# Designing an antibody Fv against a DUF2188 domain-containing protein

The target was a DUF2188 domain-containing protein from Actinomycetes.

Target sequence: MSTDAYTWSYLDADGRPTTSDALPALTFPSQGEAEAWFAEEWEEVRAAGVDAVALLRGEDVVYGPMSLQAMGE

Starting Fv (H: heavy, L: light, each numbered sequentially): VH: EVQLVESGGSVVQPGRALRLSCAASGITLSSSNSYWVRQAPGKGLEWLGYIDSDGDGTYYADSVKGRFTISRDNSKNTLYLQMNSLRIEDTAVYYCAKLVGYSIEKLEYMRVWGQGTTVTVSS VL: QSVLTQPRSVSGSPGQSVTISCTGTSSDKRLGFGISWYQQHPGKAPKFMIYDNSRRPSGVPDRFSGSKSGNTASLIISGLQAEDEADYYCSSEWLGIVSVFGGGTQLTVL

In silico complex, binder last:
């Protein structure tokens, strides 16, 4: 909601945004809080079919894409 | 274009302090994490730590924790490394580095490095 | 602290392919998410070559590729050229917070 809120963008294998009922649209007031949440939830996010994530601050990419899936090579 | 320029490297005696600067242009330091890396002569690269996009979260390698402090001045768009209690093994070229993201639709980002500043700690 | 292990050196002839490996400890799942590769010529700053295991930044030739299987990441350089002679470092990142470098691999082009 706020212009400086942190969010996780959930990405499919092509790097495009994806959604699922299991993927919450949470906002966080800081990078540390976003990261703390993800450290606890990343296996559930992957289980929901997410291939990669990016951390955003508003529209800006803080980092990512960061793959949640093992590469087959 | 994004540029990072380190400065402040010099020759100092063990036990002394030194502050390095990294001036950024073409990007705002608060846009993502900003890092310090060093490389001792003839050795590999070592991540020293970073300051997060908020400026509140800092992380340090065990080798420098308690002695080095990373800070940022957003008004000057400058990253700092305060080095205290310097040791001979801190002799290295010090680089700043930054993740540069464009947008999620482009599916890419870059890590940009400065050219380095040399610190020599010798008695 | 996590450890990334690279061979000390590798070599190849012009036109051939080489693979540089980067192996992490099997107990740290966080090291398996994203491996970056850096190229460093003597006296120069490192150059960003591969990120997120296999993605290539703009401007990096497609003869450089990366992959990861289990705890081992690989940088593959095909069509070796003389200018590929350099040191190569892998680096592990998780959530943008934990960064560690491998020990580096010296590539010689004979």
């Amino acid at each position: 909601m706020s212009t400086d809120a942190y969010t996780w963008s959930y990405l499919d294998a092509d790097g495009r945004p994806t959604t699922s009922d299991a993927l919450p649209a949470l906002t966080f007031p800081s990078q540390g809080e976003a990261e703390a949440w993800f450290a606890e939830e990343w296996e559930e996010v992957r289980a929901a079919g997410v291939d990669a994530v990016a951390l955003l601050r508003g529209e800006d990419v803080v980092y990512g894409p960061m793959s949640l899936q093992a590469m087959g090579e | 274009e994004v540029q990072l320029v380190e400065s402040g490297g010099s020759v100092v005696q063990p036990g002394r302090a030194l502050r390095l600067s990294c001036a950024a242009s073409g990007i705002t330091l608060s846009s993502s994490n900003s890092y310090w890396v060093r490389q001792a002569p003839g050795k590999g690269l070592e991540w020293l730590g970073y300051i997060d996009s908020d400026g509140d979260g800092t992380y340090y390698a065990d080798s420098v924790k308690g002695r080095f402090t990373i800070s940022r001045d957003n008004s000057k768009n400058t990253l700092y490394l305060q080095m205290n209690s310097l040791r001979i093994e801190d002799t290295a070229v010090y680089y700043c580095a930054k993740l540069v993201g464009y947008s999620i639709e482009k599916l890419e980002y870059m890590r940009v490095w400065g050219q380095g500043t040399t610190v020599t700690v010798s008695s | 602290q996590s450890v990334l292990t690279q061979p000390r050196s590798v070599s190849g002839s012009p036109g051939q392919s080489v693979t540089i490996s980067c192996t992490g400890t099997s107990s740290d799942k966080r090291l398996g998410f994203g491996i970056s590769w850096y190229q460093q010529h003597p006296g120069k700053a490192p150059k960003f070559m591969i990120y997120d295991n296999s993605r290539r930044p703009s401007g990096v030739p497609d003869r450089f590729s990366g992959s990861k299987s289990g705890n081992t990441a690989s940088l593959i350089i095909s069509g070796l050229q003389a200018e590929d002679e350099a040191d190569y470092y892998c680096s592990s990142e998780w959530l943008g917070i934990v960064s560690v470098f491998g020990g580096g691999t010296q590539l010689t082009v004979l």

All structures and binding effects described here were computed, and none has been checked by experiment.

## CDR-H3 and the neighboring loops

The first variant, G to V at position H:101, ranked worse than the starting design, which remained the baseline. The glycine in CDR-H3 had only grazed the target's V61, and with valine there was no reliable model of the complex. A branched side chain may have been hard to accommodate there.

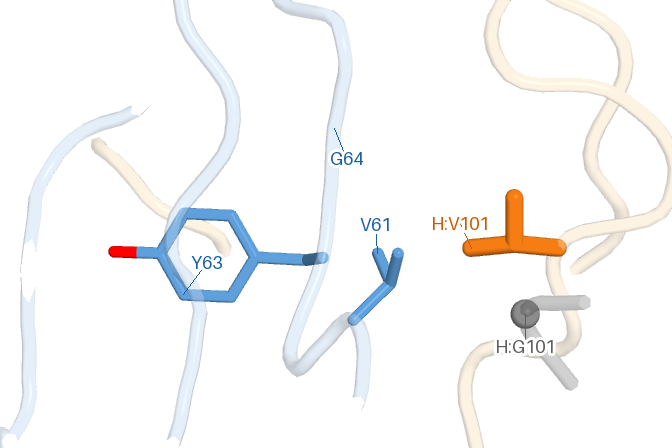
G to V at H:101 near target V61, Y63 and G64, with the old side chain gray, the new one orange and target residues blue. These views use one predicted model apiece and draw its polar contacts as dashes; only those that persist from model to model count as bonds in the text.

Combining D to T at position H:52 with L to V at position L:95 was predicted to impair binding. H:D52 in CDR-H2 had rested against target Q31, while L:L95 in CDR-L3 had packed against the target's hydrophobic W8, F38 and M66. The variant could not be placed with confidence and was dropped. Valine's shorter reach was a plausible cost, but either replacement could have been responsible.

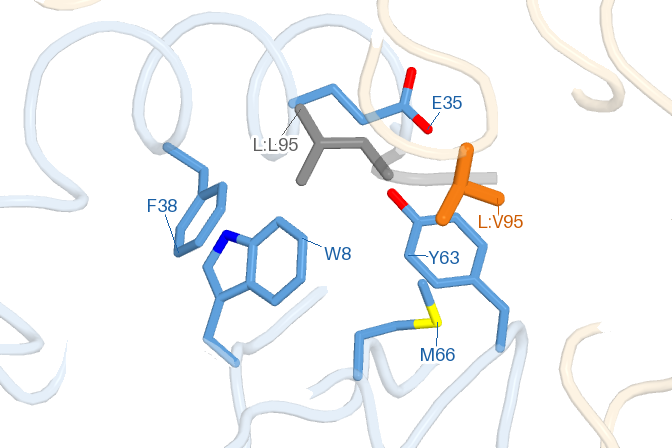
L to V at L:95 with target W8, E35, F38, Y63 and M66.

S to G at position H:32, together with I to L at position L:35, ranked better and became the baseline. The serine in CDR-H1 had packed against target V62, which glycine merely brushed. Neither residue at L:35 in CDR-L1 made steady contact. Meanwhile, H:L107 took over from H:Y109 in packing against target P65. These small changes did not explain the gain or show which replacement supplied it.

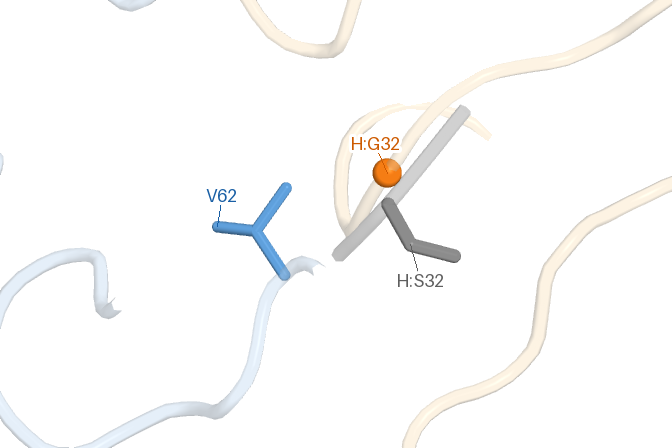
S to G at H:32 beside target V62.

## CDR-L3 and the target helix

On its own, I to R at position L:97 was predicted to improve binding, and it was kept. Isoleucine had hardly reached the target's helical E35, whereas arginine formed a salt bridge with it. A long, positive side chain likely suited this acidic neighbor better than a hydrocarbon did. L:F33 also gained packing against target Q69 and A70.

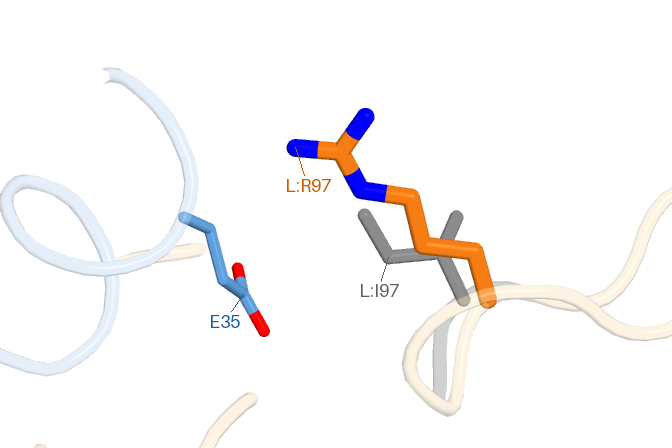
I to R at L:97 beside target E35.

## CDR-H2 and CDR-H3

The variant carrying D to N at position H:54 and Y to L at position H:102 ranked far worse and was discarded. H:D54 had hydrogen-bonded to target Y6 and the backbone of Q31, and packed against Y6 and S30. H:Y102 had no consistent target contact. No dependable pose emerged. Asparagine removes the charge and turns one hydrogen-bond acceptor into a donor, which may have upset that network, though the tyrosine could have mattered for loop shape.

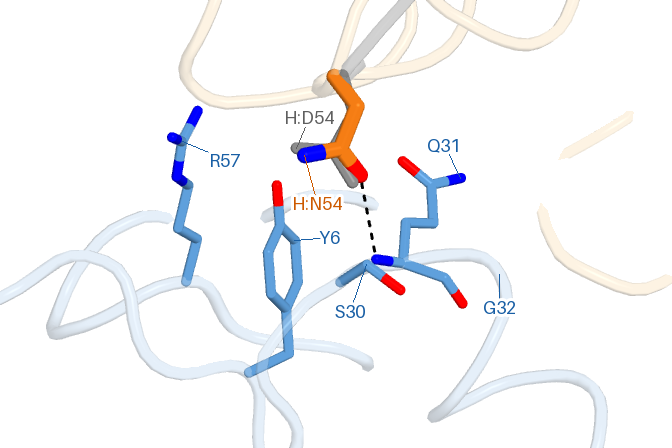
D to N at H:54 with target Y6, S30, Q31, G32 and R57.

Tried on the current baseline, G to V at position H:101 ranked worse. Valine packed against target V61, where glycine had only skimmed V61 and V62, but the binder shifted. H:S30 lost a backbone hydrogen bond to target R57, H:D54 left target S30, and L:F33 left target W42. The new contact apparently did not make up for those losses, so glycine stayed.

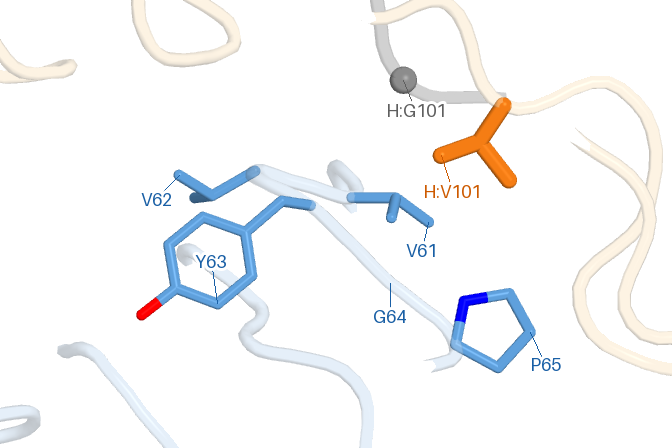
G to V at H:101 with target V61 through P65.

## CDR-L1 and the hydrophobic patch

Predicted binding improved with R to G at position L:30 plus W to H at position L:94, and both were carried forward. The arginine had lacked a steady contact, and glycine just touched target M71. Histidine gave up the tryptophan's packing against target W42.

The binder also moved: L:L31 gained target F38, while L:F33 exchanged W42, Q69 and A70 for Y63. Removing bulk may have let CDR-L1 settle differently on the aromatic surface, but neither replacement was tested alone.

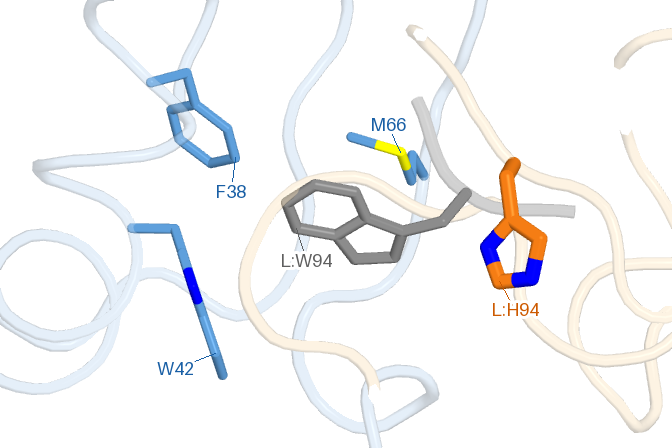
W to H at L:94 with target F38, W42 and M66.

## CDR-H2 and the region around target Q31

D to Y at position H:54, paired with Y to R at position H:59, ranked much worse. The new tyrosine traded aspartate's contacts with target Y6, S30 and Q31 for packing against D4 and R57 and a hydrogen bond to the R57 backbone. H:59, previously without a steady partner, formed a salt bridge to target E35.

The pose shifted, bringing H:N33 to target V62 and H:Y50 to Q31. However, H:N33 and H:D52 lost their Q31 contacts, and H:S53 lost its hydrogen bond to target Y6. The new interactions seemed a poor substitute for the original polar network, and the baseline stood.

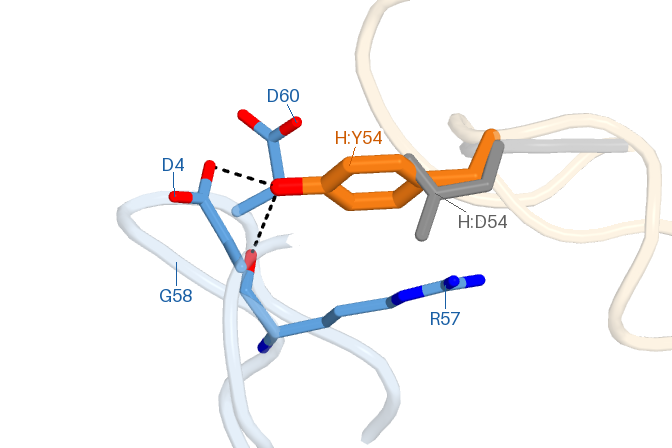
D to Y at H:54, with the old binder overlaid on the new pose, near target D4, R57, G58 and D60.

A large predicted impairment followed D to E at position H:54 combined with L to A at position L:95. Aspartate had held its usual contacts with target Y6, S30 and Q31, and leucine had packed against target Y63 and M66. The variant yielded no trustworthy pose and was set aside. Glutamate keeps the charge but lengthens the side chain, while alanine removes most of the hydrophobic surface, so either could have spoiled the fit.

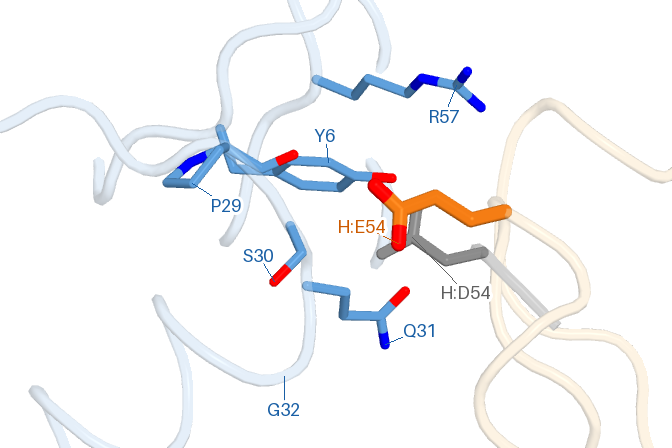
D to E at H:54 with target Y6, P29, S30, Q31, G32 and R57.

## CDR-L1, CDR-H3 and the target's C-terminal stretch

F to Y at position L:33 ranked far below the baseline. Phenylalanine had packed against target Y63, but tyrosine only grazed M71 in a shifted pose. H:S53 gained a backbone hydrogen bond to target R57 and L:L95 gained packing on F38, to no net benefit. The added hydroxyl may have been too polar or too bulky for the site.

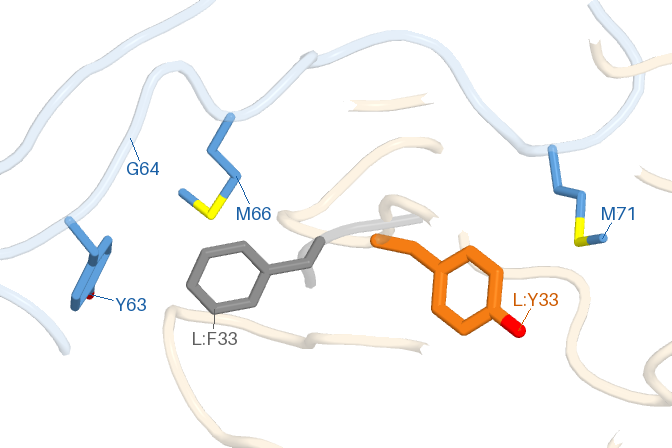
F to Y at L:33 with target Y63, G64, M66 and M71.

The baseline also stayed after E to R at position H:108, which was predicted to impair binding severely. Glutamate had lightly touched target G64 and P65, and arginine found no steady partner. So small a contact change did not account for the result.

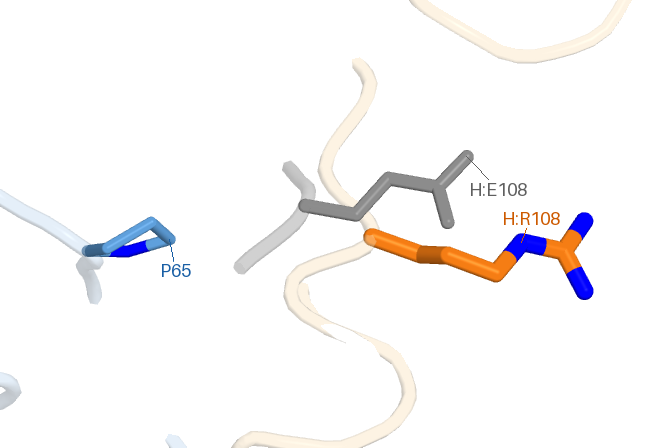
E to R at H:108 near target P65.

Together, G to W at position L:30 and G to Y at position L:34 ranked far worse and were rejected. These glycines had been in marginal contact with target M71 and A70, respectively, and the variant had no confident placement. Two large rings could have crowded the interface or restricted the loop's backbone.

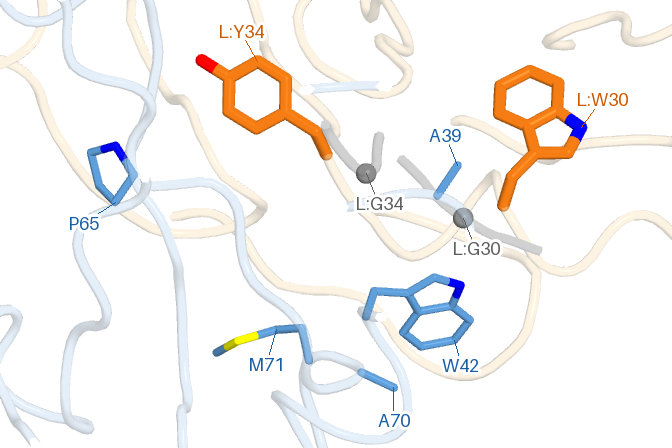
G to W at L:30 and G to Y at L:34 with target A39, W42, P65, A70 and M71.

E to Y at position H:108 ranked worse, so glutamate was retained. Like arginine, tyrosine lost the faint contact with target G64 and P65 and made no steady one of its own. The contacts again explained little, though both results would fit a role for glutamate's charge or in supporting the loop.

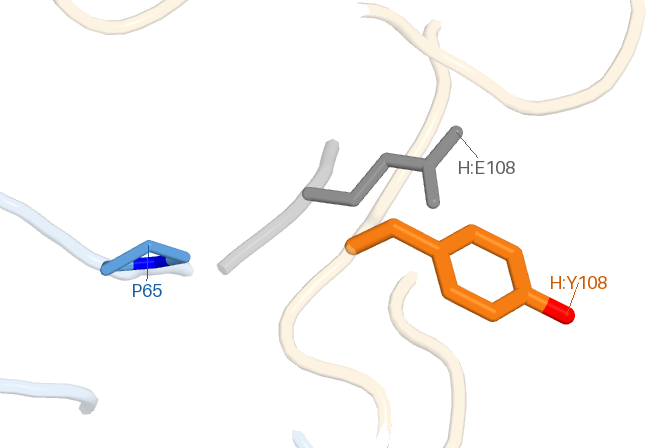
E to Y at H:108 near target P65.

G to Y at position L:32 was predicted to improve binding, giving a new baseline. Glycine had barely met target M66 and M71. Tyrosine packed against M71, and its backbone hydrogen-bonded to that of target Q69. L:L31 gained target W42 and L68, and H:Y109 gained M66, although L:L95 lost Y63 and M66. An aromatic ring suits methionine's flexible, nonpolar side chain, and that pairing may have helped secure the target's tail.

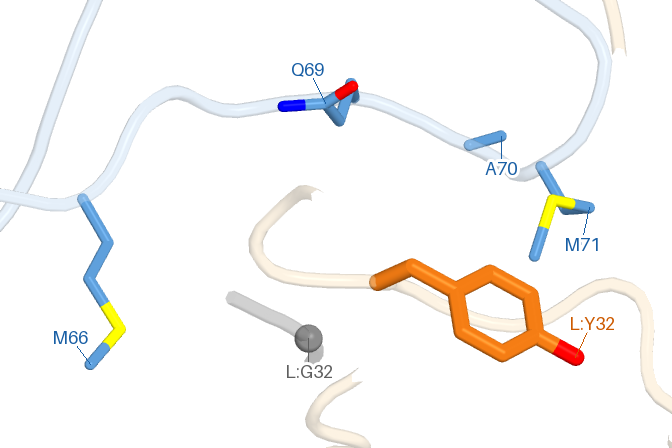
G to Y at L:32 with target M66, Q69, A70 and M71.

Two residues along, G to E at position L:34 ranked far worse and was not kept. Glutamate lost glycine's slight contact with target Q69, and the binder moved. L:K68 reached target M71, but L:L31 lost F38 and W42, and H:Y109 lost M66. Together with the earlier tyrosine variant, this suggested little tolerance for a large side chain here.

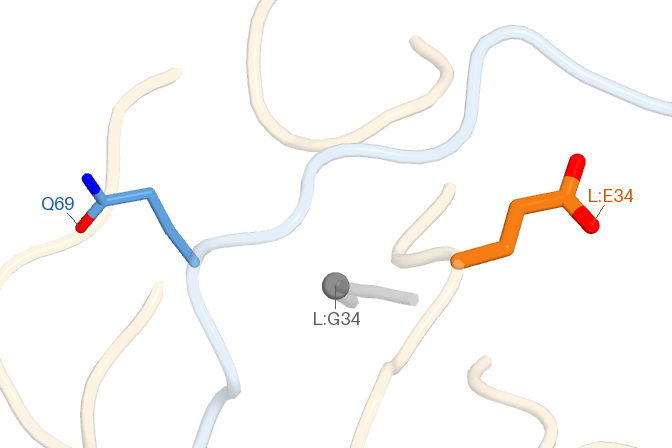
G to E at L:34 near target Q69.

With L:Y32 now present, F to Y at position L:33 was predicted to impair binding greatly, leaving the baseline unchanged. Phenylalanine had packed against target M66, while tyrosine again only brushed M71. In the shifted pose, L:Y32 met target W42 and L:K68 hydrogen-bonded to the A70 backbone. Packing was lost between H:I104 and target L56, H:Y109 and M66, and L:L31 and F38. The hydroxyl thus seemed unsuitable in both backgrounds.

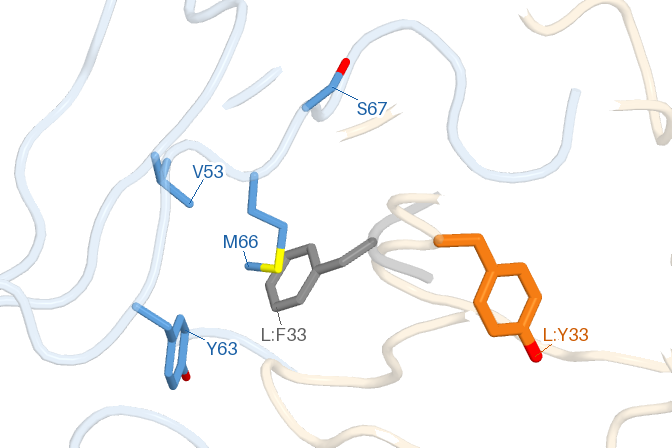
F to Y at L:33 with target V53, Y63, M66 and S67.

## CDR-H1 and CDR-H2

S to H at position H:31 with D to Q at position H:52 ranked far worse and was dropped. Serine had skimmed target V61 and V62, whereas histidine packed against R57 and D60 and hydrogen-bonded to D60. Glutamine kept aspartate's packing on target Q31 and added a hydrogen bond to E35.

The binder shifted, and despite some new contacts for H:S30 and H:S53, the hydrogen bonds from H:S53 to target Q31 and from H:D54 to target Y6 disappeared. As with the H:Y54 variant, disturbing this network probably outweighed the additions.

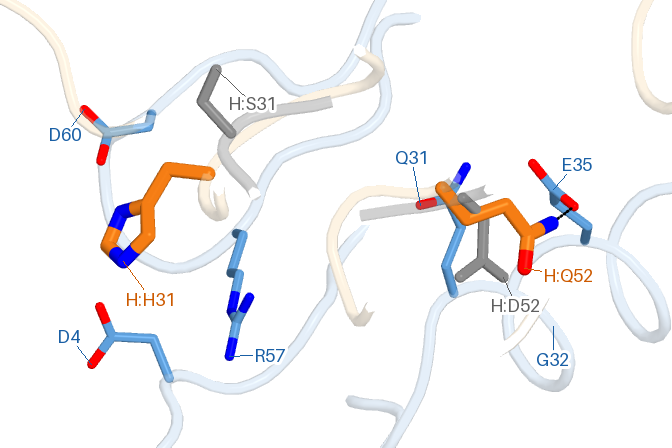
S to H at H:31 and D to Q at H:52 with target D4, Q31, G32, E35, R57 and D60.

## What the predictions favor across the interface

The best design was the one obtained with G to Y at position L:32, which also carried H:G32, L:G30, L:L35, L:H94 and L:R97. It ranked far better than the start, and its interface was modeled with moderate confidence.

Final Fv: VH: EVQLVESGGSVVQPGRALRLSCAASGITLSSGNSYWVRQAPGKGLEWLGYIDSDGDGTYYADSVKGRFTISRDNSKNTLYLQMNSLRIEDTAVYYCAKLVGYSIEKLEYMRVWGQGTTVTVSS VL: QSVLTQPRSVSGSPGQSVTISCTGTSSDKGLYFGLSWYQQHPGKAPKFMIYDNSRRPSGVPDRFSGSKSGNTASLIISGLQAEDEADYYCSSEHLGRVSVFGGGTQLTVL

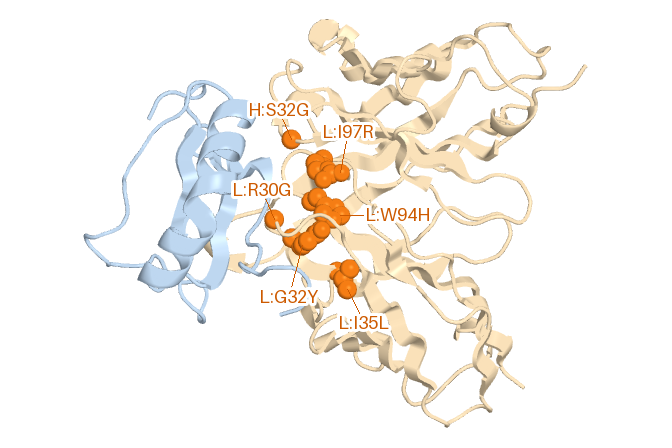
The whole final complex, with the target pale blue, the binder pale orange and side chains that differ from the start as orange spheres.

Around target Y6, S30 and Q31, the predictions favor short polar side chains: H:N33, H:D52, H:S53 and H:D54, the last also forming a salt bridge with target R57. Every variant that changed H:52 or H:54 ranked lower, though each carried a second replacement.

Elsewhere they favor hydrophobic and aromatic packing. L:L31 covered target F38, W42 and L68, and L:L95 lay against E35, F38 and A39. In CDR-H3, H:L99 met target Y63, H:I104 met L11 and L56, H:L107 met G15 and P65, and H:Y109 met G64 and M66.

Along the target's tail, they favor L:F33 against M66 and L:Y32 against M71, with hydrogen bonds from L:D52, L:N53 and L:N71 to target S67, Q69 and G72, respectively. Arginine was also preferred to isoleucine at L:97, although its salt bridge to target E35 was not among the main contacts of the final model.

The predictions argue against tyrosine at L:33, large side chains at L:34, valine at H:101, and arginine or tyrosine at H:108. They also caution against gaining a local contact at the cost of the polar network around target Y6 and Q31 or the packing on F38, W42 and M66.